Fitting an antibody to a Clostridium DUF6171 family protein

This site on a DUF6171 family protein from Clostridium poses a mixed chemical problem. Its helices carry aromatic, aliphatic and charged side chains, while a neighbouring cysteine-rich loop offers amides and exposed backbone. A binder has to cover the greasy patches without leaving polar groups buried and unpaired.

The target sequence, possibly one domain of the protein, is: MDSSCKRCLIQDSINNKYYKTVLEYINSLDASIKTDDTTYKLRLSLCKECDFLINGICNQCGCFVEIRACKKDNYCPNINSKW

The starting antibody Fv is: VH: QVQLQESGPGLVKPSETLSLTCTVSGGSISNVLYYWGWIRQPPGKGLEWIGSILALGNTFYNPSLKSRVTISVDTSKNQFSLKMNSMTAADTAVYYCARRPPPGLDKDSPSFSIEFDYWGQGTLVTVSS VL: QSALTQPPSVSGAPGQRVAISCTGSSATIGARNSVHWYQQLPRTAPKLLIYGNSNRPSGVPDRFSGSQSGTSASLVITGLQPEDEADYFCQSSYAGRNIIVFGTGTKVTVL

A model of the two together, with the target as the first chain:
């Protein structure tokens, strides 16, 4: 079993295939539901400090954080919300 | 169109381990935007989510079952599997595998998807006691 | 895991309207978690009927509709048909977590 990548985004993974799929989904989203780039980058930086982030997935919601953080109406599912 | 089919033994002895496999056709389990789940239904009763997995290996389990459940994925075979230890008569149920899609792309789509859009036919597992 | 509460059964004559409630809590439906509905015909697998509170997948007739308010959700069937006789389950999760919870189930009987 490959070791888990703790506190890493999928874009930081060695497998570009998975990041490409995630990025294509994000780029296909209706622009009206996406947050601005500054907020997006802030949300991602906060997720990188979280122990629930494993292989780009938040183990609370089961979402790629790059996908969850880019939607303006989403929120961090942690009980002590990070963003 | 995606199809899911459960396979495995229909009879398990008490205290032994159930092992089931779900074979996916018409789609790829390697698409990391989809989650693959196991749900069971005791005869005449309601639905109980067992757990889910995605191609990267991240697993999510029903807390009431977590201590005895392992879900795994084999992307080369387009399959995912369920192992459940220490089976008892209470575990007699129809076991389903199912797919969870990503949320839709438009402004009216849910922000977070947890629905199961495709289900296998189910397989009855009887625990003889 | 707490189940979402549904009435055990509802009934109606063909053409009538029936409604099925799904009651959760502040930790489930009340925590901005969407509600999904499944139809299960006898001896068959569940089929997704409504997702994201009110969306119908392709092929689901528009006489099925869903709504959510507060900690509860509702599935409404108008123009009830004999083939609608089935079990119906709602589904949600806990507080944005990947912890899935189903309702207790409702048997719809067409008189």
């Amino acid at each position: 079993m490959d070791s888990s990548c703790k506190r890493c985004l999928i874009q930081d993974s060695i497998n570009n295939k998975y990041y490409k799929t995630v990025l294509e989904y994000i780029n296909s989203l209706d622009a009206s539901i996406k947050t601005d780039d500054t907020t997006y980058k802030l949300r991602l930086s906060l997720c990188k400090e979280c122990d629930f982030l494993i292989n780009g997935i938040c183990n609370q919601c089961g979402c790629f954080v790059e996908i969850r953080a880019c939607k303006k109406d989403n929120y961090c599912p942690n009980i002590n919300s990070k963003w | 169109q995606v199809q899911l089919q459960e396979s495995g033994p229909g009879l398990v002895k008490p205290s032994e381990t159930l092992s089931l496999t779900c074979t996916v056709s018409g789609g790829s389990i390697s698409n990391v935007l989809y989650y693959w789940g196991w749900i069971r239904q005791p005869p005449g009763k309601g639905l109980e989510w067992i757990g889910s997995i995605l191609a990267l290996g991240n697993t999510f389990y029903n807390p009431s079952l977590k201590s005895r459940v392992t879900i795994s994925v084999d992307t080369s075979k387009n399959q995912f599997s369920l192992k459940m230890n220490s089976m008892t008569a209470a575990d007699t149920a129809v076991y389903y595998c199912a797919r969870r899609p990503p949320p839709g792309l438009d402004k009216d789509s849910p922000s977070f998807s947890i629905e199961f859009d495709y289900w296998g036919q189910g397989t009855l597992v009887t625990v003889s006691s | 895991q707490s189940a979402l509460t549904q009435p055990p059964s509802v009934s109606g004559a063909p053409g009538q309207r029936v409604a099925i409630s799904c009651t959760g809590s502040s930790a489930t439906i009340g925590a901005r978690n969407s509600v999904h509905w499944y139809q299960q015909l006898p001896r068959t697998a569940p089929k997704l009927l409504i997702y994201g509170n009110s969306n119908r997948p392709s092929g689901v007739p528009d006489r099925f509709s869903g709504s959510q308010s507060g900690t509860s959700a509702s599935l409404v069937i108008t123009g009830l048909q004999p083939e609608d006789e089935a079990d119906y389950f709602c589904q949600s999760s806990y507080a944005g977590r990947n912890i899935i919870v189903f309702g207790t189930g409702t048997k719809v009987t067409v008189l």

Every structure and binding effect here is a computational prediction, and none has been measured. H: and L: mark heavy and light chain residues, numbered sequentially along each chain, and residues without a prefix belong to the target. Each candidate is built from, and compared with, the working design, the best one so far.

What does H:L105W do in CDR-H3? Computed binding stays about level, and the swap is dropped. Leucine lies against Y25, S28 and L29 and makes a backbone hydrogen bond with target D30. The larger tryptophan keeps Y25 and reaches I67 in a shifted pose, perhaps trading one greasy surface for another.

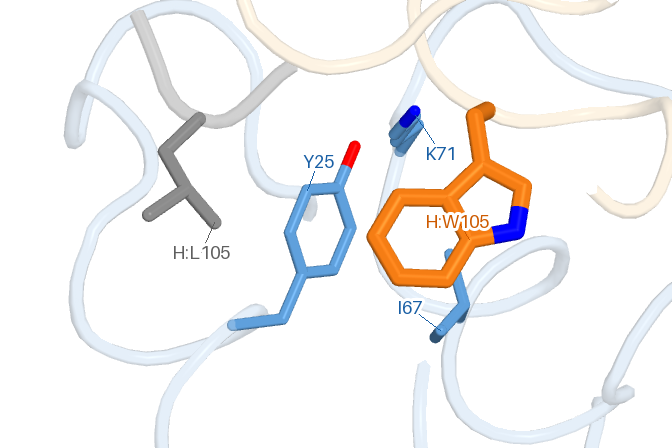
H:L105W near Y25, I67 and K71, with the old binder overlaid on the new pose, the old side chain gray, the new one orange and target residues blue. These views use one predicted model apiece and draw its polar contacts as dashes; the discussion ignores those that don't recur across predictions.

How does H:P102M, in the same loop, fare? It is predicted to improve binding and joins the working design. Proline rests on Y25, whereas methionine reaches C63 and F64, where a flexible, nonpolar chain plausibly fits well. Elsewhere, H:L56 meets I10 and L:G96 gains a backbone hydrogen bond with C61, though H:P103 loses its bond to Y25.

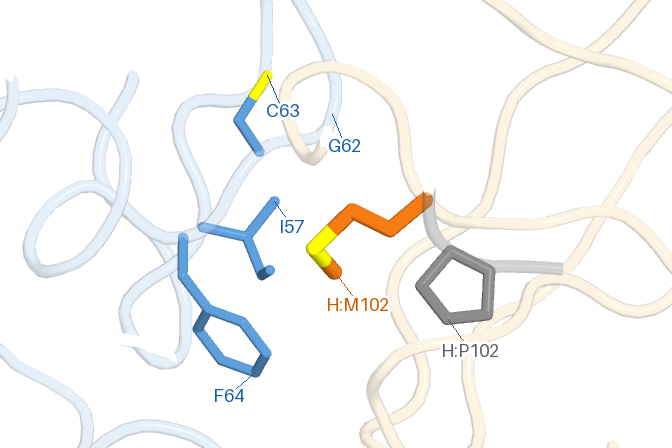
H:P102M beside I57, G62, C63 and F64, with the old binder overlaid.

What comes of H:F60P + H:L105F, in CDR-H2 and CDR-H3? Computed binding goes down, so neither is kept. The H:F60 ring covers N59 and G62, and proline makes no lasting contact in its place. H:F105 stays on Y25 and adds a backbone bond to K71, but lets go of I67. The loss of the H:F60 ring is a likely cause, though the pair cannot be separated.

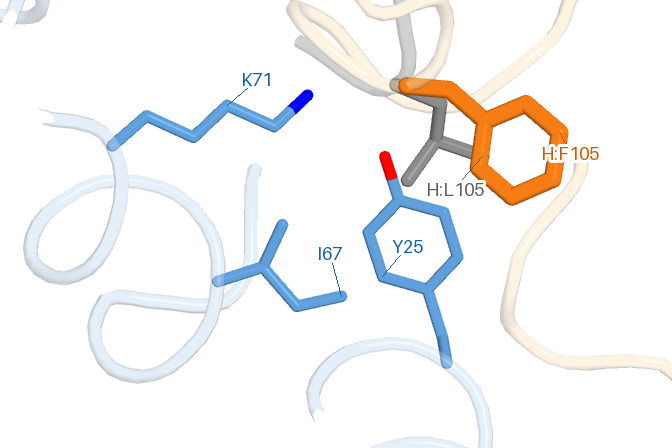
H:L105F with Y25, I67 and K71.

What about H:Y35Q + L:G96N, in CDR-H1 and CDR-L3? Predicted binding hardly moves, and the working design stands. Tyrosine lies over G62 and hydrogen-bonds to its backbone, while glutamine only grazes it. L:N96 gives up the glycine's backbone bond with C61 and leans on P77. That contact and a new bond from H:N58 to N59 may offset the losses.

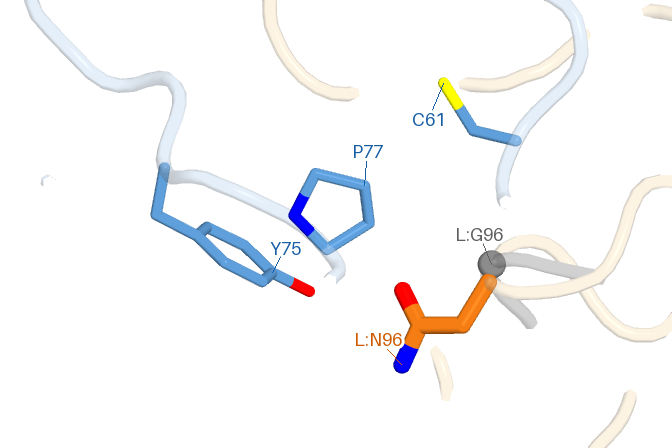
L:G96N with C61, Y75 and P77.

Does H:F112L + L:G96A, in CDR-H3 and CDR-L3, make a difference? Computed binding is essentially unchanged, and both are set aside. The phenylalanine touches C61 and R68, but the smaller leucine holds no steady contact. Alanine loses the backbone bond with C61 and just brushes Q60. The contacts do not explain why these losses cost so little.

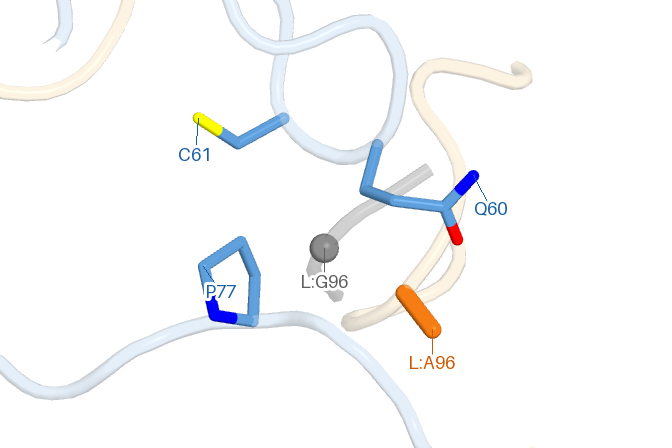
L:G96A with Q60, C61 and P77.

What happens with H:Y35I alone? This swap is predicted to impair binding and is discarded. Isoleucine scarcely reaches G62, the hydrogen bond there disappears, and L:G96 loses its bond with C61. Yet the glutamine candidate lost the same bonds without a net cost. Perhaps a branched, nonpolar side chain suits this spot near exposed backbone less well, or L:G96N compensated earlier.

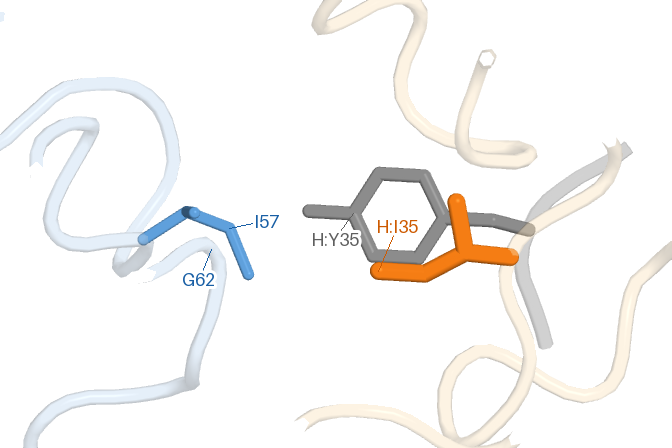
H:Y35I with I57 and G62.

Where does H:P103F + L:R97K, in CDR-H3 and CDR-L3, lead? Predicted binding remains much the same, so nothing carries forward. Both original residues merely skim the target loop around C61. Phenylalanine now spreads across Y25, C63 and I67, and lysine hydrogen-bonds to Q60. However, H:L56 leaves I10 and H:N58 loses its bond to the I54 backbone, so the gains may be cancelled in CDR-H2.

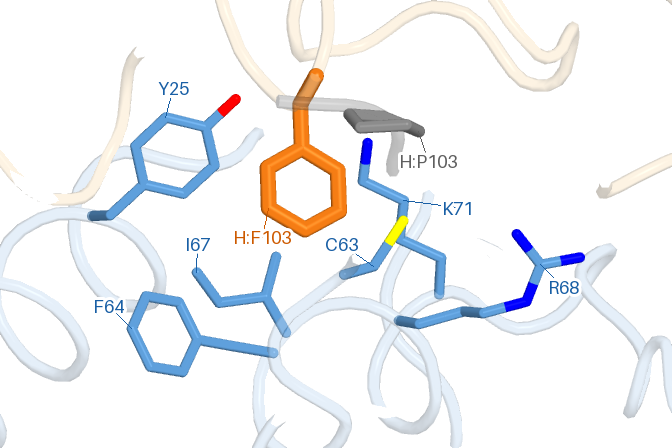
H:P103F among Y25, C63, F64, I67, R68 and K71, with the old binder overlaid.

How does the design respond to H:D106Y + L:A95R, again in CDR-H3 and CDR-L3? Computed binding goes down, and the pair is left behind. H:Y106 keeps the aspartate's backbone bond to K71 and adds one to Y25. Arginine only grazes Y75 and P77, where alanine had no steady contact. Meanwhile H:L33, H:L56 and H:L105 part from F64, I10 and I67 respectively. Lost nonpolar contact, or a more positive binder facing R68 and K71, could be responsible.

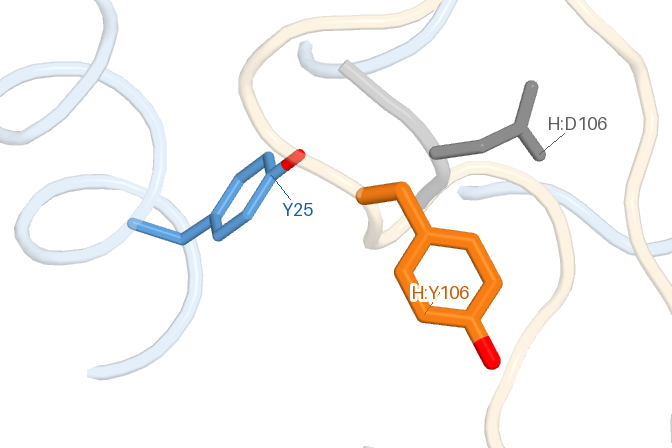
H:D106Y with Y25.

What follows from H:M102P + H:K107G, both in CDR-H3? The pair is predicted to impair binding, and the working design keeps its methionine and lysine. The restored proline loses C63 and F64, and glycine gives up the lysine's contact with L29, only brushing I33. H:G104 also loses its backbone bond to K71. This agrees with the earlier gain from methionine, although the glycine may share the blame.

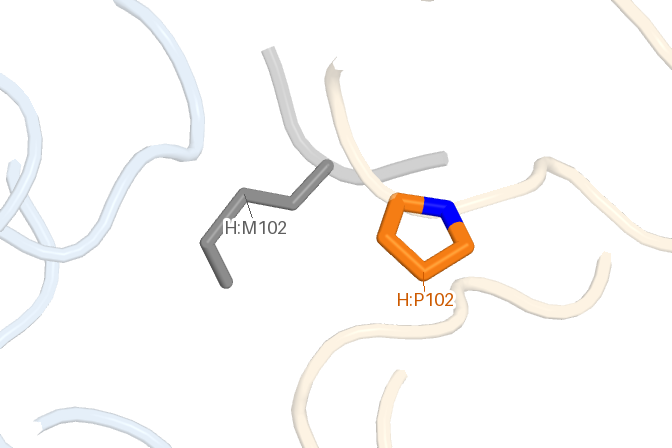
H:M102P with the old binder overlaid and no target residue near enough to draw.

What is the effect of L:G96S by itself in CDR-L3? Computed binding holds roughly steady, and glycine stays. Serine loses the backbone bond with C61 and only skims that residue and Q60. With the asparagine and alanine candidates, this suggests that the bond is dispensable.

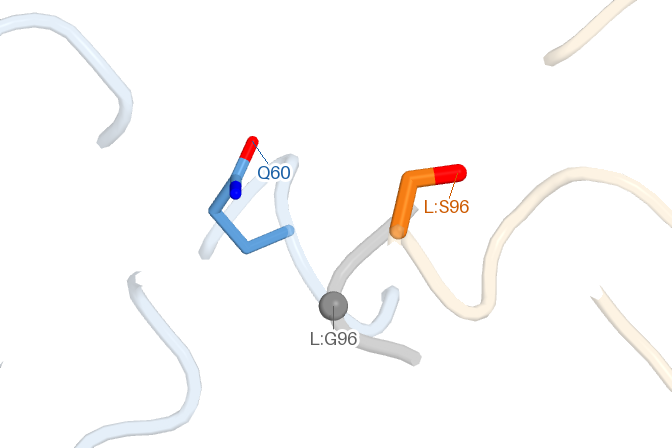
L:G96S near Q60, with the old binder overlaid.

How does H:S30D + H:G104D, in CDR-H1 and CDR-H3, turn out? Computed binding goes up, and both swaps enter the working design. Where serine hardly reached Y18, H:D30 lies against it and forms a hydrogen bond. H:D104 keeps the glycine's backbone bond to K71, adds salt bridges with R68 and K71, hydrogen-bonds to N74 and touches C63. A carboxylate is a natural partner for this basic patch, but neither swap is tested alone.

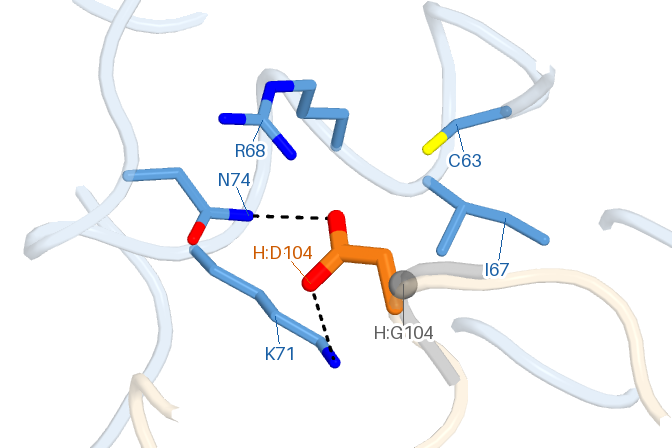
H:G104D among C63, I67, R68, K71 and N74.

What does H:N58D + H:F112L bring to CDR-H2 and CDR-H3? It is predicted to impair binding and is not adopted. H:N58 hydrogen-bonds to N55 and the I54 backbone while resting on I57, and aspartate barely reaches any of them. Unlike the amide, a carboxylate cannot donate a hydrogen bond to a backbone carbonyl. H:L112 keeps C61 but loses C63. Since that leucine was tolerated in an earlier pair, suspicion falls on the aspartate.

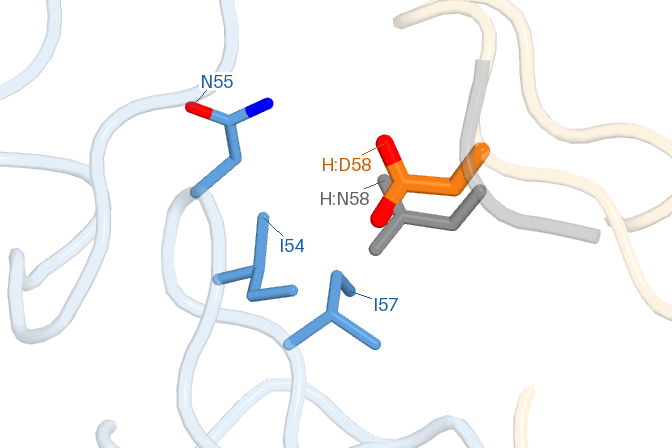
H:N58D with I54, N55 and I57.

And H:D30N + H:N58D, in CDR-H1 and CDR-H2? Computed binding goes down here too, leaving the working design as it is. H:N30 preserves both the contact and the hydrogen bond with Y18, though it lacks the charge. H:D58 again loses the bonds to I54 and N55. As the swap shared by both candidates, H:N58D is the simplest explanation.

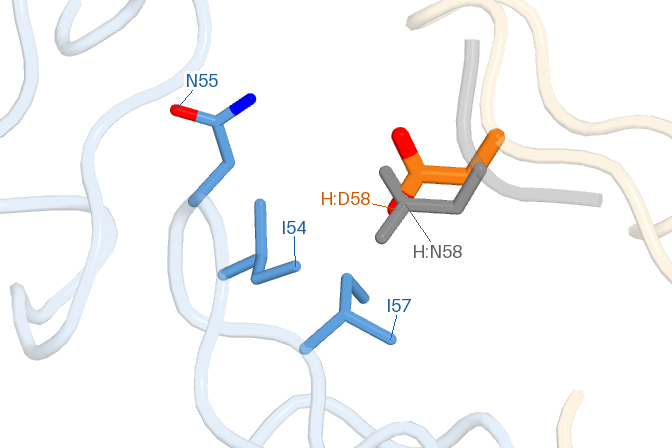
H:N58D, from the candidate with H:D30N, beside I54, N55 and I57.

What results from H:L54S + H:E115P, in CDR-H2 and CDR-H3? The pair is predicted to improve binding and is carried forward. Serine largely gives up the leucine's contact with I57, and neither glutamate nor proline at H:115 steadily touches the target. The benefit appears indirect: H:M102 moves from C63 to I57, and H:L56 settles against N55 with a backbone hydrogen bond. Serine may make room and proline may stiffen its loop, but their shares are unknown.

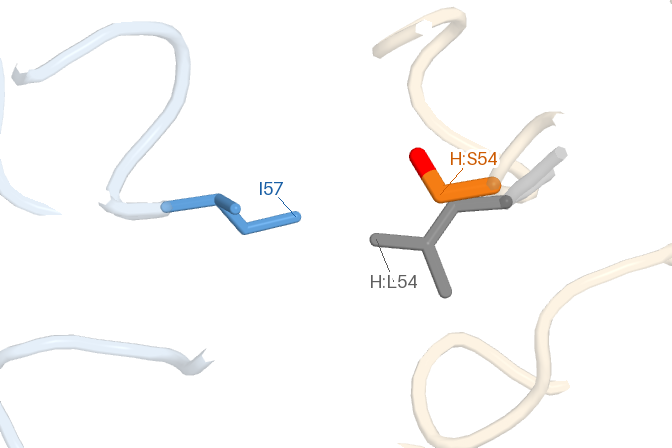
H:L54S beside I57.

What do the CDR-H2 swaps H:L56P + H:N58P do? Computed binding goes down sharply, and both are rejected. H:P56 retains the leucine's contacts with I10, Y18 and F64 and its backbone bond to N55, but no longer rests against N55. H:P58 touches I54 and I57 without the asparagine's hydrogen bonds. Those missing bonds fit the aspartate results, and closely spaced prolines may also strain the loop.

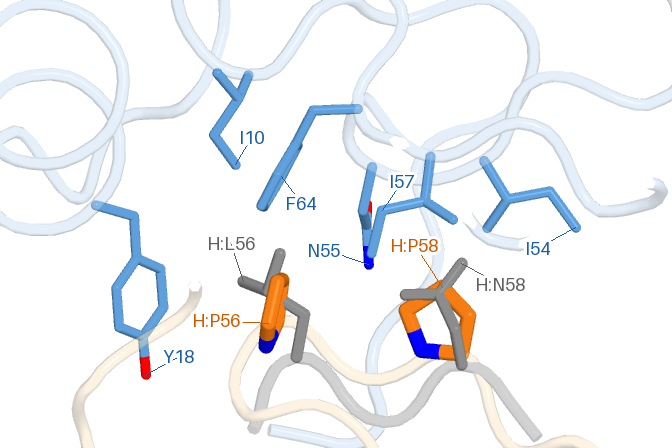
H:L56P + H:N58P with I10, Y18, I54, N55, I57 and F64.

How does H:S54E + H:F112V, in CDR-H2 and CDR-H3, compare? It is predicted to impair binding severely and is not kept. Glutamate presses on I57, which serine only grazed, placing a charge against a greasy side chain. H:L56 loses its hold on N55, and H:N58 its bond to I54. Valine abandons the phenylalanine's contacts with C61, R68, Y75 and P77. Either swap could contribute, though H:F112 lost its contacts in an earlier design at little cost.

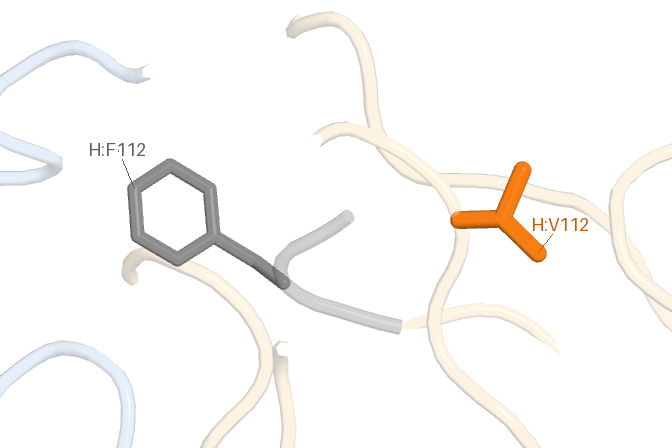
H:F112V with the old binder overlaid and no target residue near enough to draw.

The best design overall carries H:S30D + H:L54S + H:P102M + H:G104D + H:E115P. Its predicted binding is far better than that of the starting antibody, and its modelled interface is confident.

Its sequence is: VH: QVQLQESGPGLVKPSETLSLTCTVSGGSIDNVLYYWGWIRQPPGKGLEWIGSISALGNTFYNPSLKSRVTISVDTSKNQFSLKMNSMTAADTAVYYCARRPMPDLDKDSPSFSIPFDYWGQGTLVTVSS VL: QSALTQPPSVSGAPGQRVAISCTGSSATIGARNSVHWYQQLPRTAPKLLIYGNSNRPSGVPDRFSGSQSGTSASLVITGLQPEDEADYFCQSSYAGRNIIVFGTGTKVTVL

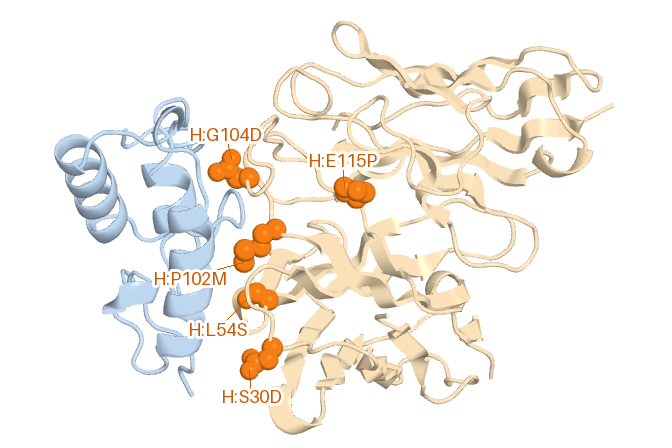
The whole final complex, with the target pale blue, the binder pale orange and the side chains that differ from the start as orange spheres.

For this target, the predictions favor nonpolar cover over I10, Y18, T21, I57 and F64, supplied by H:V32, H:L33, H:L56 and a flexible methionine at H:102, the only gain traced to a single swap. H:L105 covers Y25 and I67. They also favor acids facing the basic residues: H:D104 pairs with R68 and K71, and H:D30 bonds to Y18 and, in the final model, forms a salt bridge with K17.

Along the target loop from I54 to G62, the predictions favor a hydrogen-bonding amide at H:58, a small side chain at H:54, and the aromatic rings of H:Y35 and H:F60 over G62. L:96 is tolerant, and extra bulk at H:103 or H:105 shows no clear benefit. They disfavor isoleucine at H:35 and, on the evidence of paired swaps, aspartate at H:58, prolines at H:56, H:58 or H:60, and glutamate at H:54 combined with valine at H:112.